The starting design was a 123-residue nanobody modelled against a bacterial phosphotransferase system HPr-related protein, where it lay across a surface made mostly of β-strands. All structures and binding effects here were computed rather than measured, and they may be mistaken.

Target sequence: MNAEERSAGESTSKPSLVVSEVLVQNKLGIHARPAAMFVKIANRYESDIRVEKDGEEVNGKSIMGVMLLAASKGSKLKITAVGRDAKEAVEALVKLVNTKFGEDS

Starting nanobody: EVQLLESGGGEVQPGGSLRLSCAASGFTFSNYEMSWYRQAPGKQREWVSVITTRGTTFYAESVKGRFTISRDNAKNTLYLQMSSLRAEDTAVYYCVRVTPVLGATVTEGNYYWGQGTLVTVKP

Folding the sequences together gives this model.
């Protein structure tokens, strides 16, 4: 694994504010396994990540935070990221949610 | 109608301070994340700071420790307290309502923007 940090200036854009809304589509919603998957992906990125459902805001890098959303199928999540990799972070998390956390229904 | 009206800009010496205000109307202010952006002449728009609906704040590294974003939901007003100002802070500052789009990754092009207020830090 190439764990060496990229030097400053390599394709990295300036810090940005990126947002997306996404629907939870898997049958069981965000229980422990989807929450762990979400947090694992979120922690790959340097950006700060917040997730909001129905006015409740949590740290997207905290398993306890994501579990507290209690997001069922059909829940609308707002994912907000700020940082140099914010776009990549949001795209990865949106993809995870849109592919139902790897669950068939 | 969404309206965002910035005020408080002006000329200041290096090291000085200014407080920007943004009066919001036409929407439920407390339900939206609010942000400040800036644009120096001939440069691209640059994100400065954001405050969430719950009051959590984030800053661009270039302003961290010098600028403070805040909101007063009772007055429908967003603020930016700027201190230790530098020549490179010279720009038009914009109040921005963050407006997500379902199923899309959104950047500044889909946000609601105020008209801006000019901050000039003398060289």
């Amino acid at each position: 694994m190439n764990a060496e940090e990229r030097s400053a200036g390599e394709s990295t854009s300036k810090p940005s504010l990126v947002v997306s809304e996404v629907l939870v589509q898997n049958k069981l919603g965000i229980h422990a396994r989807p929450a762990a998957m979400f947090v694992k992906i979120a922690n790959r990125y340097e950006s700060d990540i917040r997730v909001e459902k129905d006015g409740e805001e949590v740290n997207g890098k905290s398993i306890m935070g994501v579990m507290l959303l209690a997001a069922s199928k059909g829940s609308k999540l707002k994912i907000t990221a700020v940082g140099r990799d914010a776009k990549e972070a949001v795209e990865a998390l949106v993809k995870l949610v849109n592919t139902k956390f790897g669950e068939d229904s | 109608e969404v309206q965002l009206l910035e005020s408080g800009g002006g000329e200041v010496q290096p090291g000085g301070s200014l407080r920007l205000s943004c009066a919001a109307s036409g929407f439920t202010f407390s339900n939206y994340e609010m942000s400040w952006y800036r644009q120096a002449p001939g440069k691209q728009r640059e994100w400065v700071s954001v405050i969430t609906t719950r009051g959590t704040t984030f800053y661009a590294e270039s302003v961290k420790g010098r600028f403070t974003i805040s909101r007063d939901n009772a007055k429908n007003t967003l603020y930016l307290q700027m201190s230790s100002l530098r020549a490179e802070d010279t720009a038009v500052y914009y109040c921005v309502r963050v407006t997500p789009v379902l199923g899309a990754t959104v950047t500044e092009g889909n946000y609601y923007w105020g008209q801006g207020t000019l901050v000039t830090v003398k060289p």

Numbering is sequential along each chain, not by an antibody scheme, and residues belong to the binder unless assigned to the target.

Framework W47 rested on target P15, L17 and V82, while V50, V98 and Y111 together covered target L17 and V19. In CDR2, T52, T53 and T56 hydrogen-bonded to target E52 or E57. CDR3 ran along target V19 to L23, making backbone hydrogen bonds. In CDR1, E33 sat among target E52, K78 and T80.

## Round 1: position 50

Applied to this binder, V50->Y was predicted to be highly detrimental to binding. Valine had rested on target L17, and tyrosine kept that contact while also reaching target T80. The ring may have been too bulky for the space, despite touching more of the target. The starting design remained the reference, meaning the best so far and the base for further substitutions.

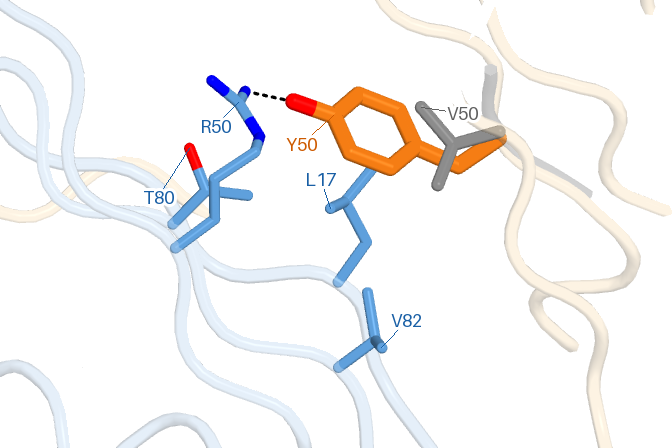
V50->Y, with the old side chain gray, the new one orange, and target L17, R50, T80 and V82 blue. Only one of the repeated predictions is pictured each time, with dashes for its possible hydrogen bonds; a bond that most other predictions lack is treated as absent in the text.

## Round 2: position 33

Applied to the reference, E33->I favored binding in the model and was carried forward. Glutamate had touched target K78 and hydrogen-bonded to target T80, but lay close to the negative charge of target E52. Isoleucine kept only the lysine contact. Relief of charge repulsion plausibly outweighed the losses, which included L102 leaving target L23 and Y111 leaving target V19.

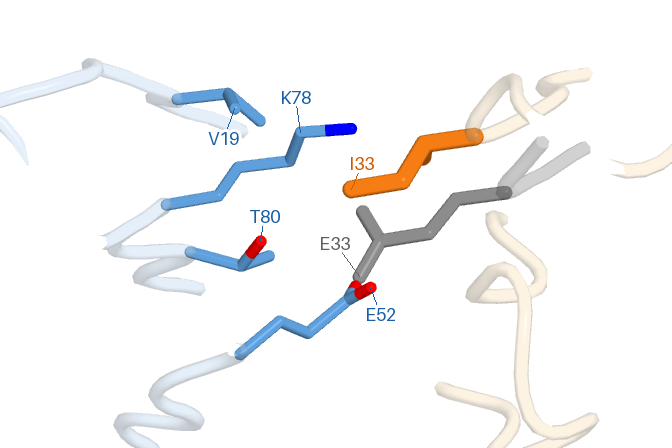
E33->I beside target V19, E52, K78 and T80.

## Round 3: positions 56 and 100

The predicted change in binding for T56->H with P100->E was a large decrease. Histidine preserved the hydrogen bond to target E57. Glutamate exchanged proline's contacts with target V19 and S20 for contact with target E21 and a salt bridge to target K78. Removing a rigid proline may have loosened CDR3, though neither substitution was tested alone.

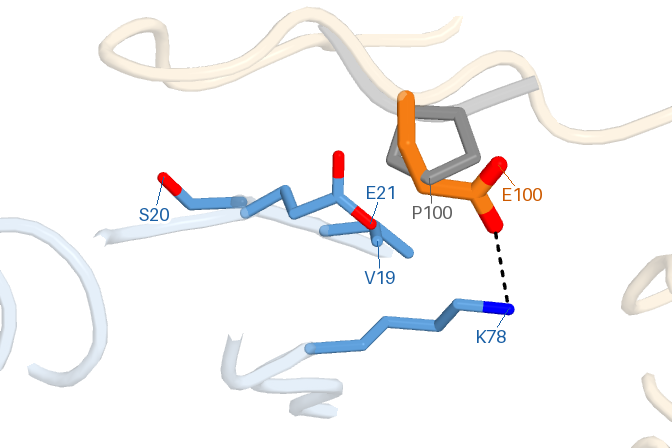
P100->E beside target V19, S20, E21 and K78.

## Round 4: positions 56, 58 and 104

Calculations indicated that T56->R, F58->Y and A104->G together strongly disfavored complex formation. Arginine formed a salt bridge with target E57 but brought positive charge close to target R50, which the ring at 58 no longer touched. Glycine kept the backbone bond to target S20, while V106 lost its own to target V19. Repulsion and a floppier loop could both have contributed.

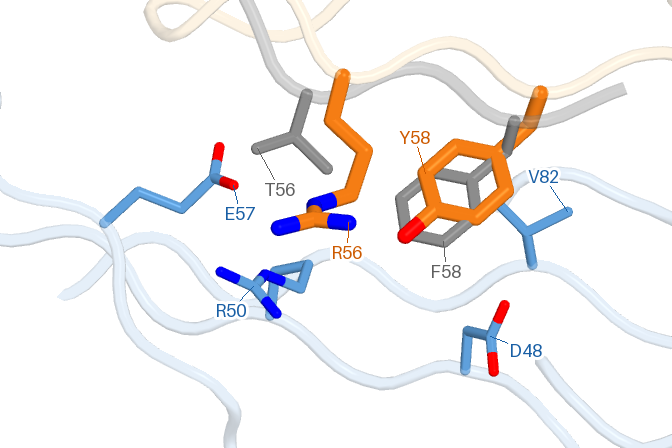
F58->Y and T56->R beside target D48, R50, E57 and V82.

## Round 5: position 52

Compared with the reference, the binder carrying T52->R showed a large loss of predicted affinity. Threonine's hydrogen bond to target E57 became a salt bridge, and arginine also reached target R50 and T80. Meanwhile, R54 stopped leaning on target E57. The long side chain probably disturbed a polar arrangement that threonine fitted closely.

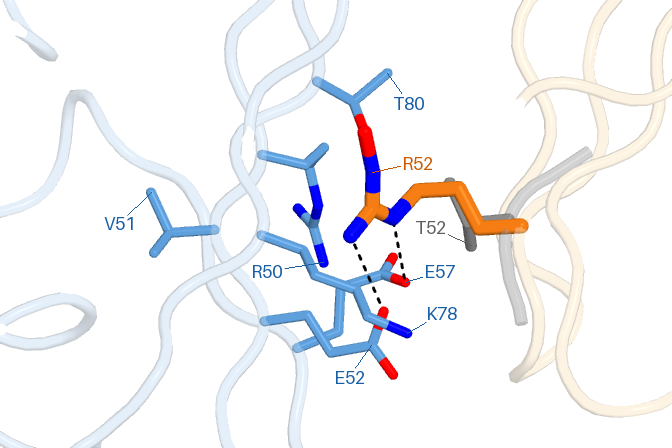
T52->R among target R50, E52, E57, K78 and T80.

## Round 6: positions 35, 56 and 98

In terms of predicted binding, S35->G, T56->R and V98->A were a large step backward. In the reference, S35 grazed target L17, T56 engaged target R50 and E57, and V98 covered target V19. The variant could not be placed reliably on the target, so there were no new contacts to explain the loss.

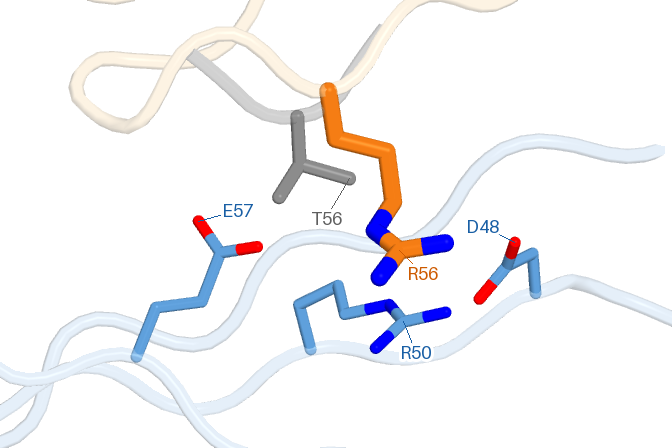
T56->R with target D48, R50 and E57.

## Round 7: positions 52 and 102

Together, T52->Y and L102->N were predicted to be detrimental to binding. Tyrosine lay against target R50, E57 and T80 without threonine's hydrogen bond. Asparagine only brushed target E21, whereas leucine had covered target E21 and V22. Either loss could have mattered, and a new backbone bond from V101 to target E21 did not compensate.

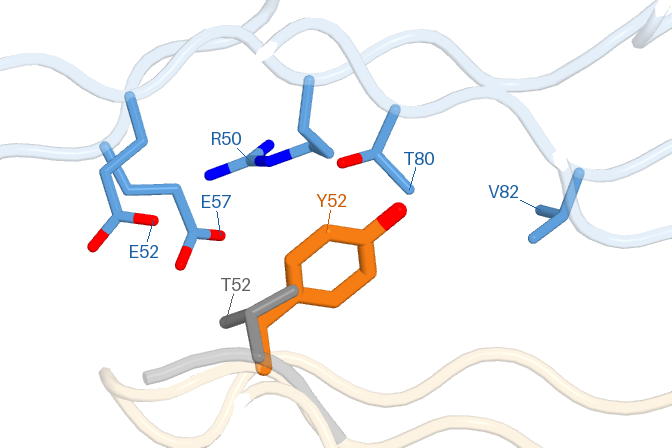
T52->Y among target R50, E52, E57, T80 and V82.

## Round 8: positions 33, 50 and 100

Applied to the reference, I33->M, V50->I and P100->L strongly disfavored modelled binding. Methionine added target V19 to its contacts, isoleucine stayed on target L17, and leucine touched target E21 in place of target S20. The whole binder shifted, which suggests that these side chains did not fit the original arrangement together, even though all were hydrophobic.

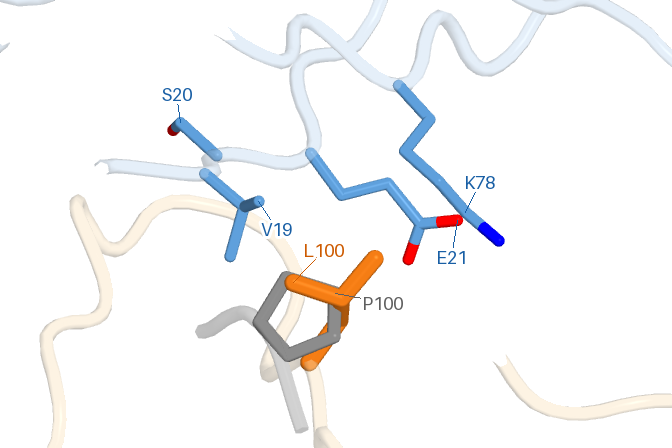
P100->L beside target V19, S20, E21 and K78.

## Round 9: positions 98 and 111

For V98->I with Y111->W, the computed change in binding was an increase, and both entered the reference. Isoleucine stayed on target V19, while tryptophan settled onto target L17, which tyrosine had only skimmed in the previous reference. Better cover of this hydrophobic patch may have outweighed the loss of V106's backbone bond to target V19, although the two substitutions' shares could not be separated.

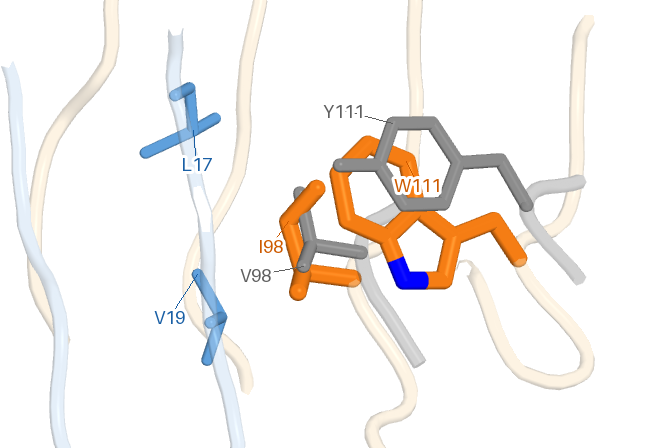
V98->I and Y111->W beside target L17 and V19.

## Round 10: positions 33 and 101

Calculations indicated that I33->M with V101->Y disfavored complex formation. Methionine left target K78 for target V19 and T80. Position 101, previously in faint contact with target E21, now made a backbone hydrogen bond to it. Methionine may have fitted less well than the stiffer isoleucine, but the contacts did not settle the cause.

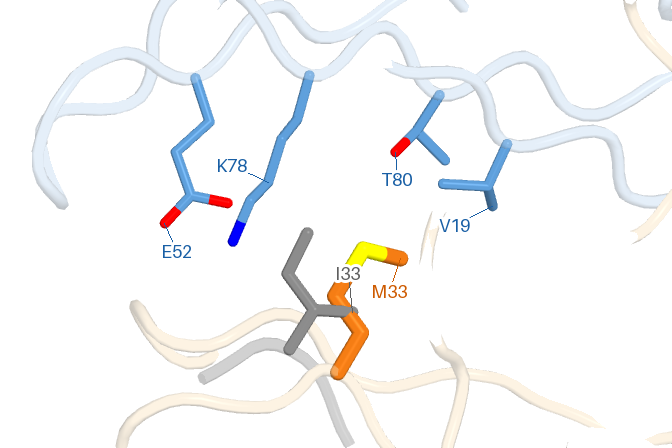
I33->M beside target V19, E52, K78 and T80.

## Round 11: positions 98, 99 and 107

Compared with the reference, the binder carrying I98->V, T99->S and T107->V showed essentially no change in predicted affinity and was not kept. Valine at 98 covered target V19, as isoleucine had. Position 99 had no lasting target contact before or after, and position 107 stayed at the fringe, consistent with the neutral result.

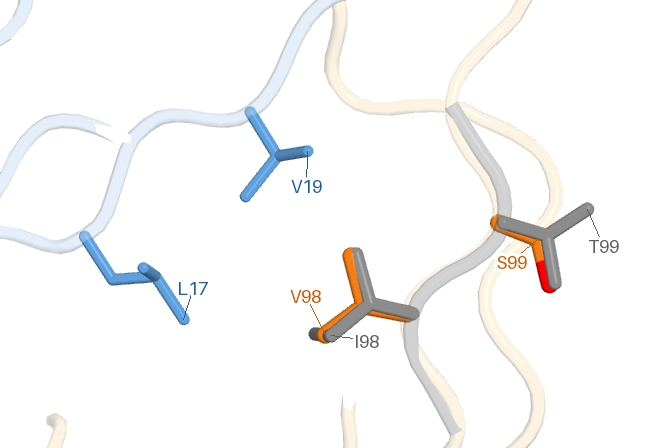
I98->V and T99->S with target L17 and V19.

## Round 12: positions 33, 58 and 111

For predicted binding, I33->L, F58->Y and W111->D were a step backward. Leucine kept target K78 and added target T80, and tyrosine retained phenylalanine's partners. Aspartate, however, gave up tryptophan's hold on target L17. A small charged group is poor cover for leucine, making this a plausible cause, though it was not isolated.

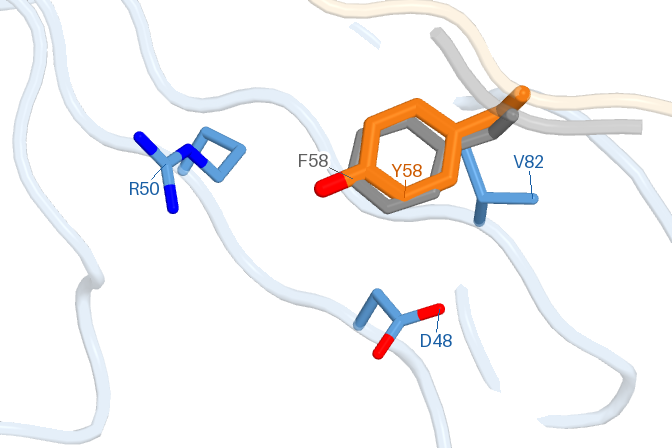
F58->Y beside target D48, R50 and V82.

## Round 13: position 109

On its own, G109->S was predicted to be neutral for binding, and the reference stood. Neither residue made sustained contact with the target. Elsewhere, T56 gained contact with target R50 and W111 slipped off target L17, with no clear net effect.

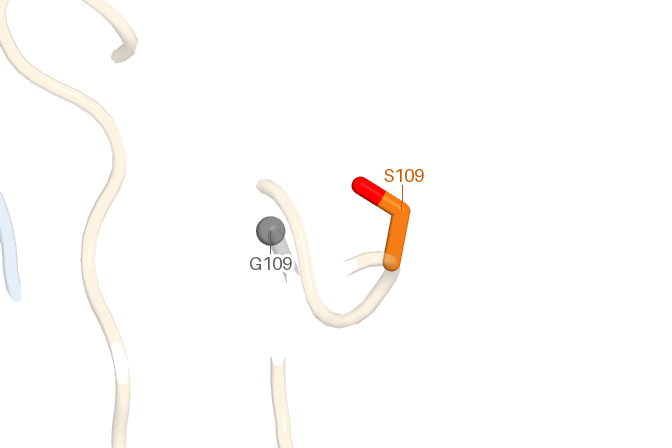
G109->S, with the old binder laid onto the new pose and no target residue near enough to draw.

## Round 14: positions 98, 107 and 109

Applied to the reference, I98->V, T107->V and G109->S favored binding in the model, and all were carried forward. Position 98 stayed on target V19, while neither V107 nor S109 held a target contact. W111 gained contact with target V19, and P100 lost target K78. Each substitution had already appeared in a neutral round, and the contacts did not clearly explain this gain. An indirect adjustment of CDR3 is possible.

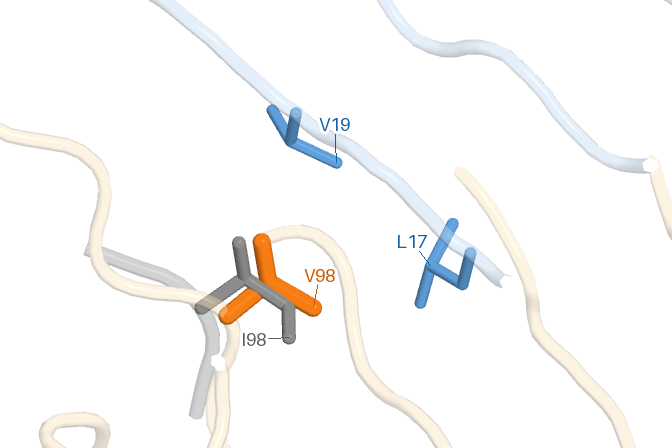
I98->V beside target L17 and V19.

## Round 15: positions 33 and 50

The expected change in binding for I33->L with V50->I was a decrease. Isoleucine at 33 had pressed against target E52 and K78, which leucine only grazed. Position 50 still met target L17, but W111 lost that residue and W47 lost target P15. Even conservative changes in shape apparently unsettled the surrounding fit.

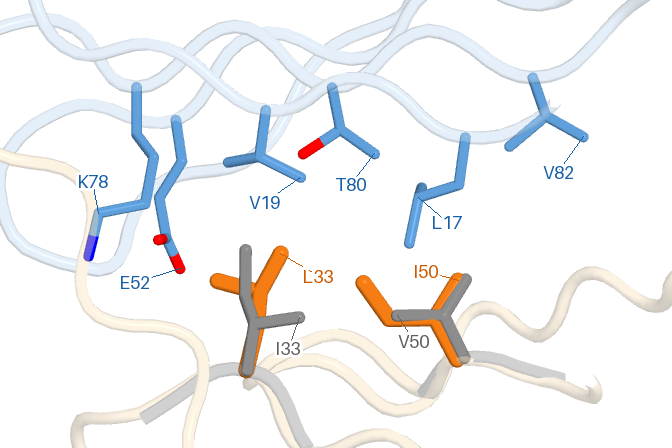
I33->L and V50->I among target L17, V19, E52, K78, T80 and V82.

## Round 16: positions 33, 35 and 98

Calculations indicated that I33->Q, S35->T and V98->K strongly disfavored complex formation. Previously, I33 met target E52 and K78, S35 skimmed target L17, and V98 lay on target V19. No dependable structure of the new complex emerged. Burying lysine against a hydrophobic patch would be costly, but that explanation rests on chemistry alone.

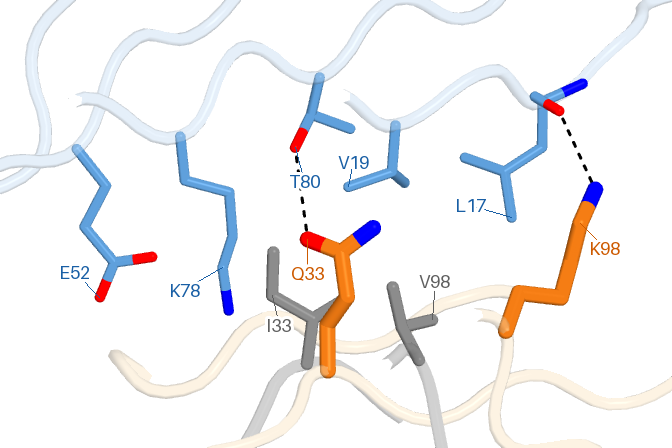
I33->Q and V98->K with target L17, V19, E52, K78 and T80.

## Round 17: position 52

Relative to the reference, the binder carrying T52->N showed a loss of predicted affinity. Asparagine kept the hydrogen bond to target E57 but not threonine's close packing, and R54 lost its bond to the backbone of target G55. Taken with the arginine and tyrosine variants, this suggests that threonine's compact shape mattered along with its hydrogen bond.

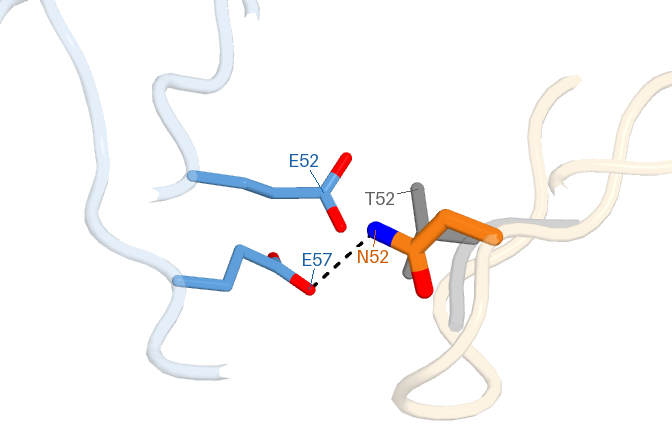
T52->N beside target E52 and E57.

## Round 18: positions 33 and 58

In terms of computed binding, I33->D with F58->Y was a large step backward. Aspartate formed a salt bridge with target K78 but returned negative charge to the vicinity of target E52, which lost its hydrogen bond from T53. The ring at 58 lost target D48. Repulsion at 33 would agree with round 2, although tyrosine may have shared the cost.

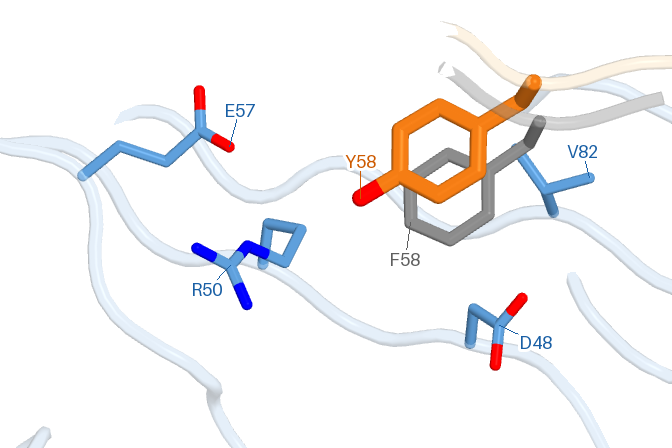
F58->Y beside target D48, R50, E57 and V82.

## Round 19: positions 56, 58 and 98

Together, T56->K, F58->N and V98->F were predicted to be highly detrimental to binding. In the reference, T56 hydrogen-bonded to target E57, F58 spanned target D48, R50 and V82, and V98 met target V19. The variant's placement was too uncertain to yield contacts. Lost aromatic packing at 58, crowding at 98 and positive charge near target R50 were all possible causes.

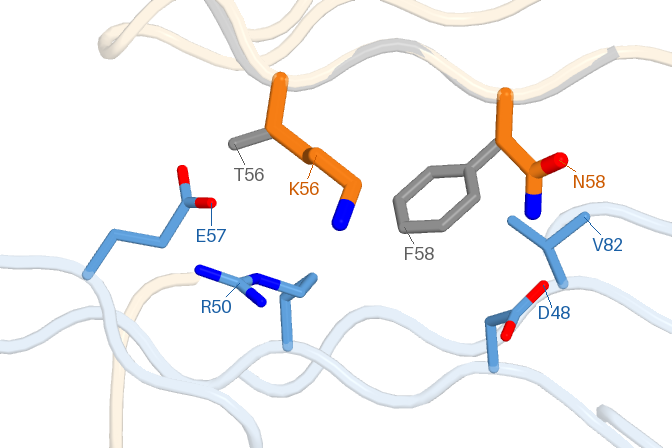
F58->N and T56->K near target D48, R50, E57 and V82, with the variant laid onto the earlier design's pose.

## What the predictions favor

The best design came from round 14 and was predicted to bind far better than the start, with a confidently modelled interface. It carried E33->I, T107->V, G109->S and Y111->W, with position 98 back at valine.

Final nanobody: EVQLLESGGGEVQPGGSLRLSCAASGFTFSNYIMSWYRQAPGKQREWVSVITTRGTTFYAESVKGRFTISRDNAKNTLYLQMSSLRAEDTAVYYCVRVTPVLGATVVESNWYWGQGTLVTVKP

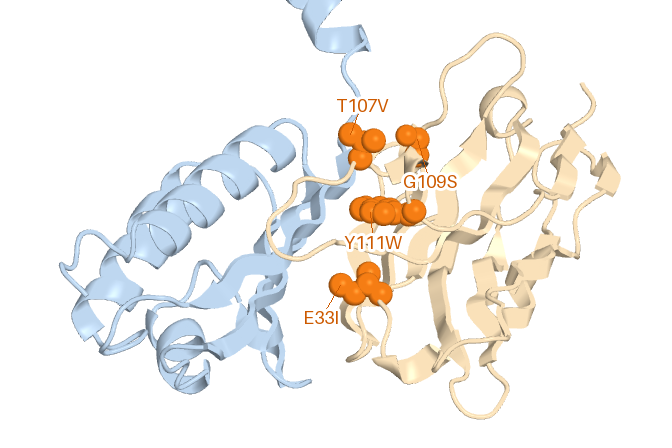
The final complex, with the target pale blue, the binder pale orange, and side chains that differ from the start as orange spheres.

The predictions favor hydrophobic cover for target L17, V19 and V82, supplied by aromatic W47, F58 and W111 and compact valines at 50 and 98. Isoleucine was also tolerated at 98. P100 and L102 extend the nonpolar contact along the target strand from V19 to L23. V107 and S109 appeared in an improvement only in combination, without direct contacts.

At 33, between target E52 and K78, the predictions favor isoleucine, the only substitution that helped on its own. Around target E52 and E57, they favor keeping the short hydrogen-bonding threonines at 52, 53 and 56, with R54 reaching the backbone of target G55.

They argue most directly against an acid at 33, a bulky ring at 50 and replacing threonine at 52. With less certainty, because the substitutions came in groups, they also disfavor positive charge at 56, charge at 98 or 111, and replacing F58, P100 or L102. On this surface, variants that gained a salt bridge consistently fared worse, so the predictions favor a close fit that keeps like charges apart over simply adding charge pairs.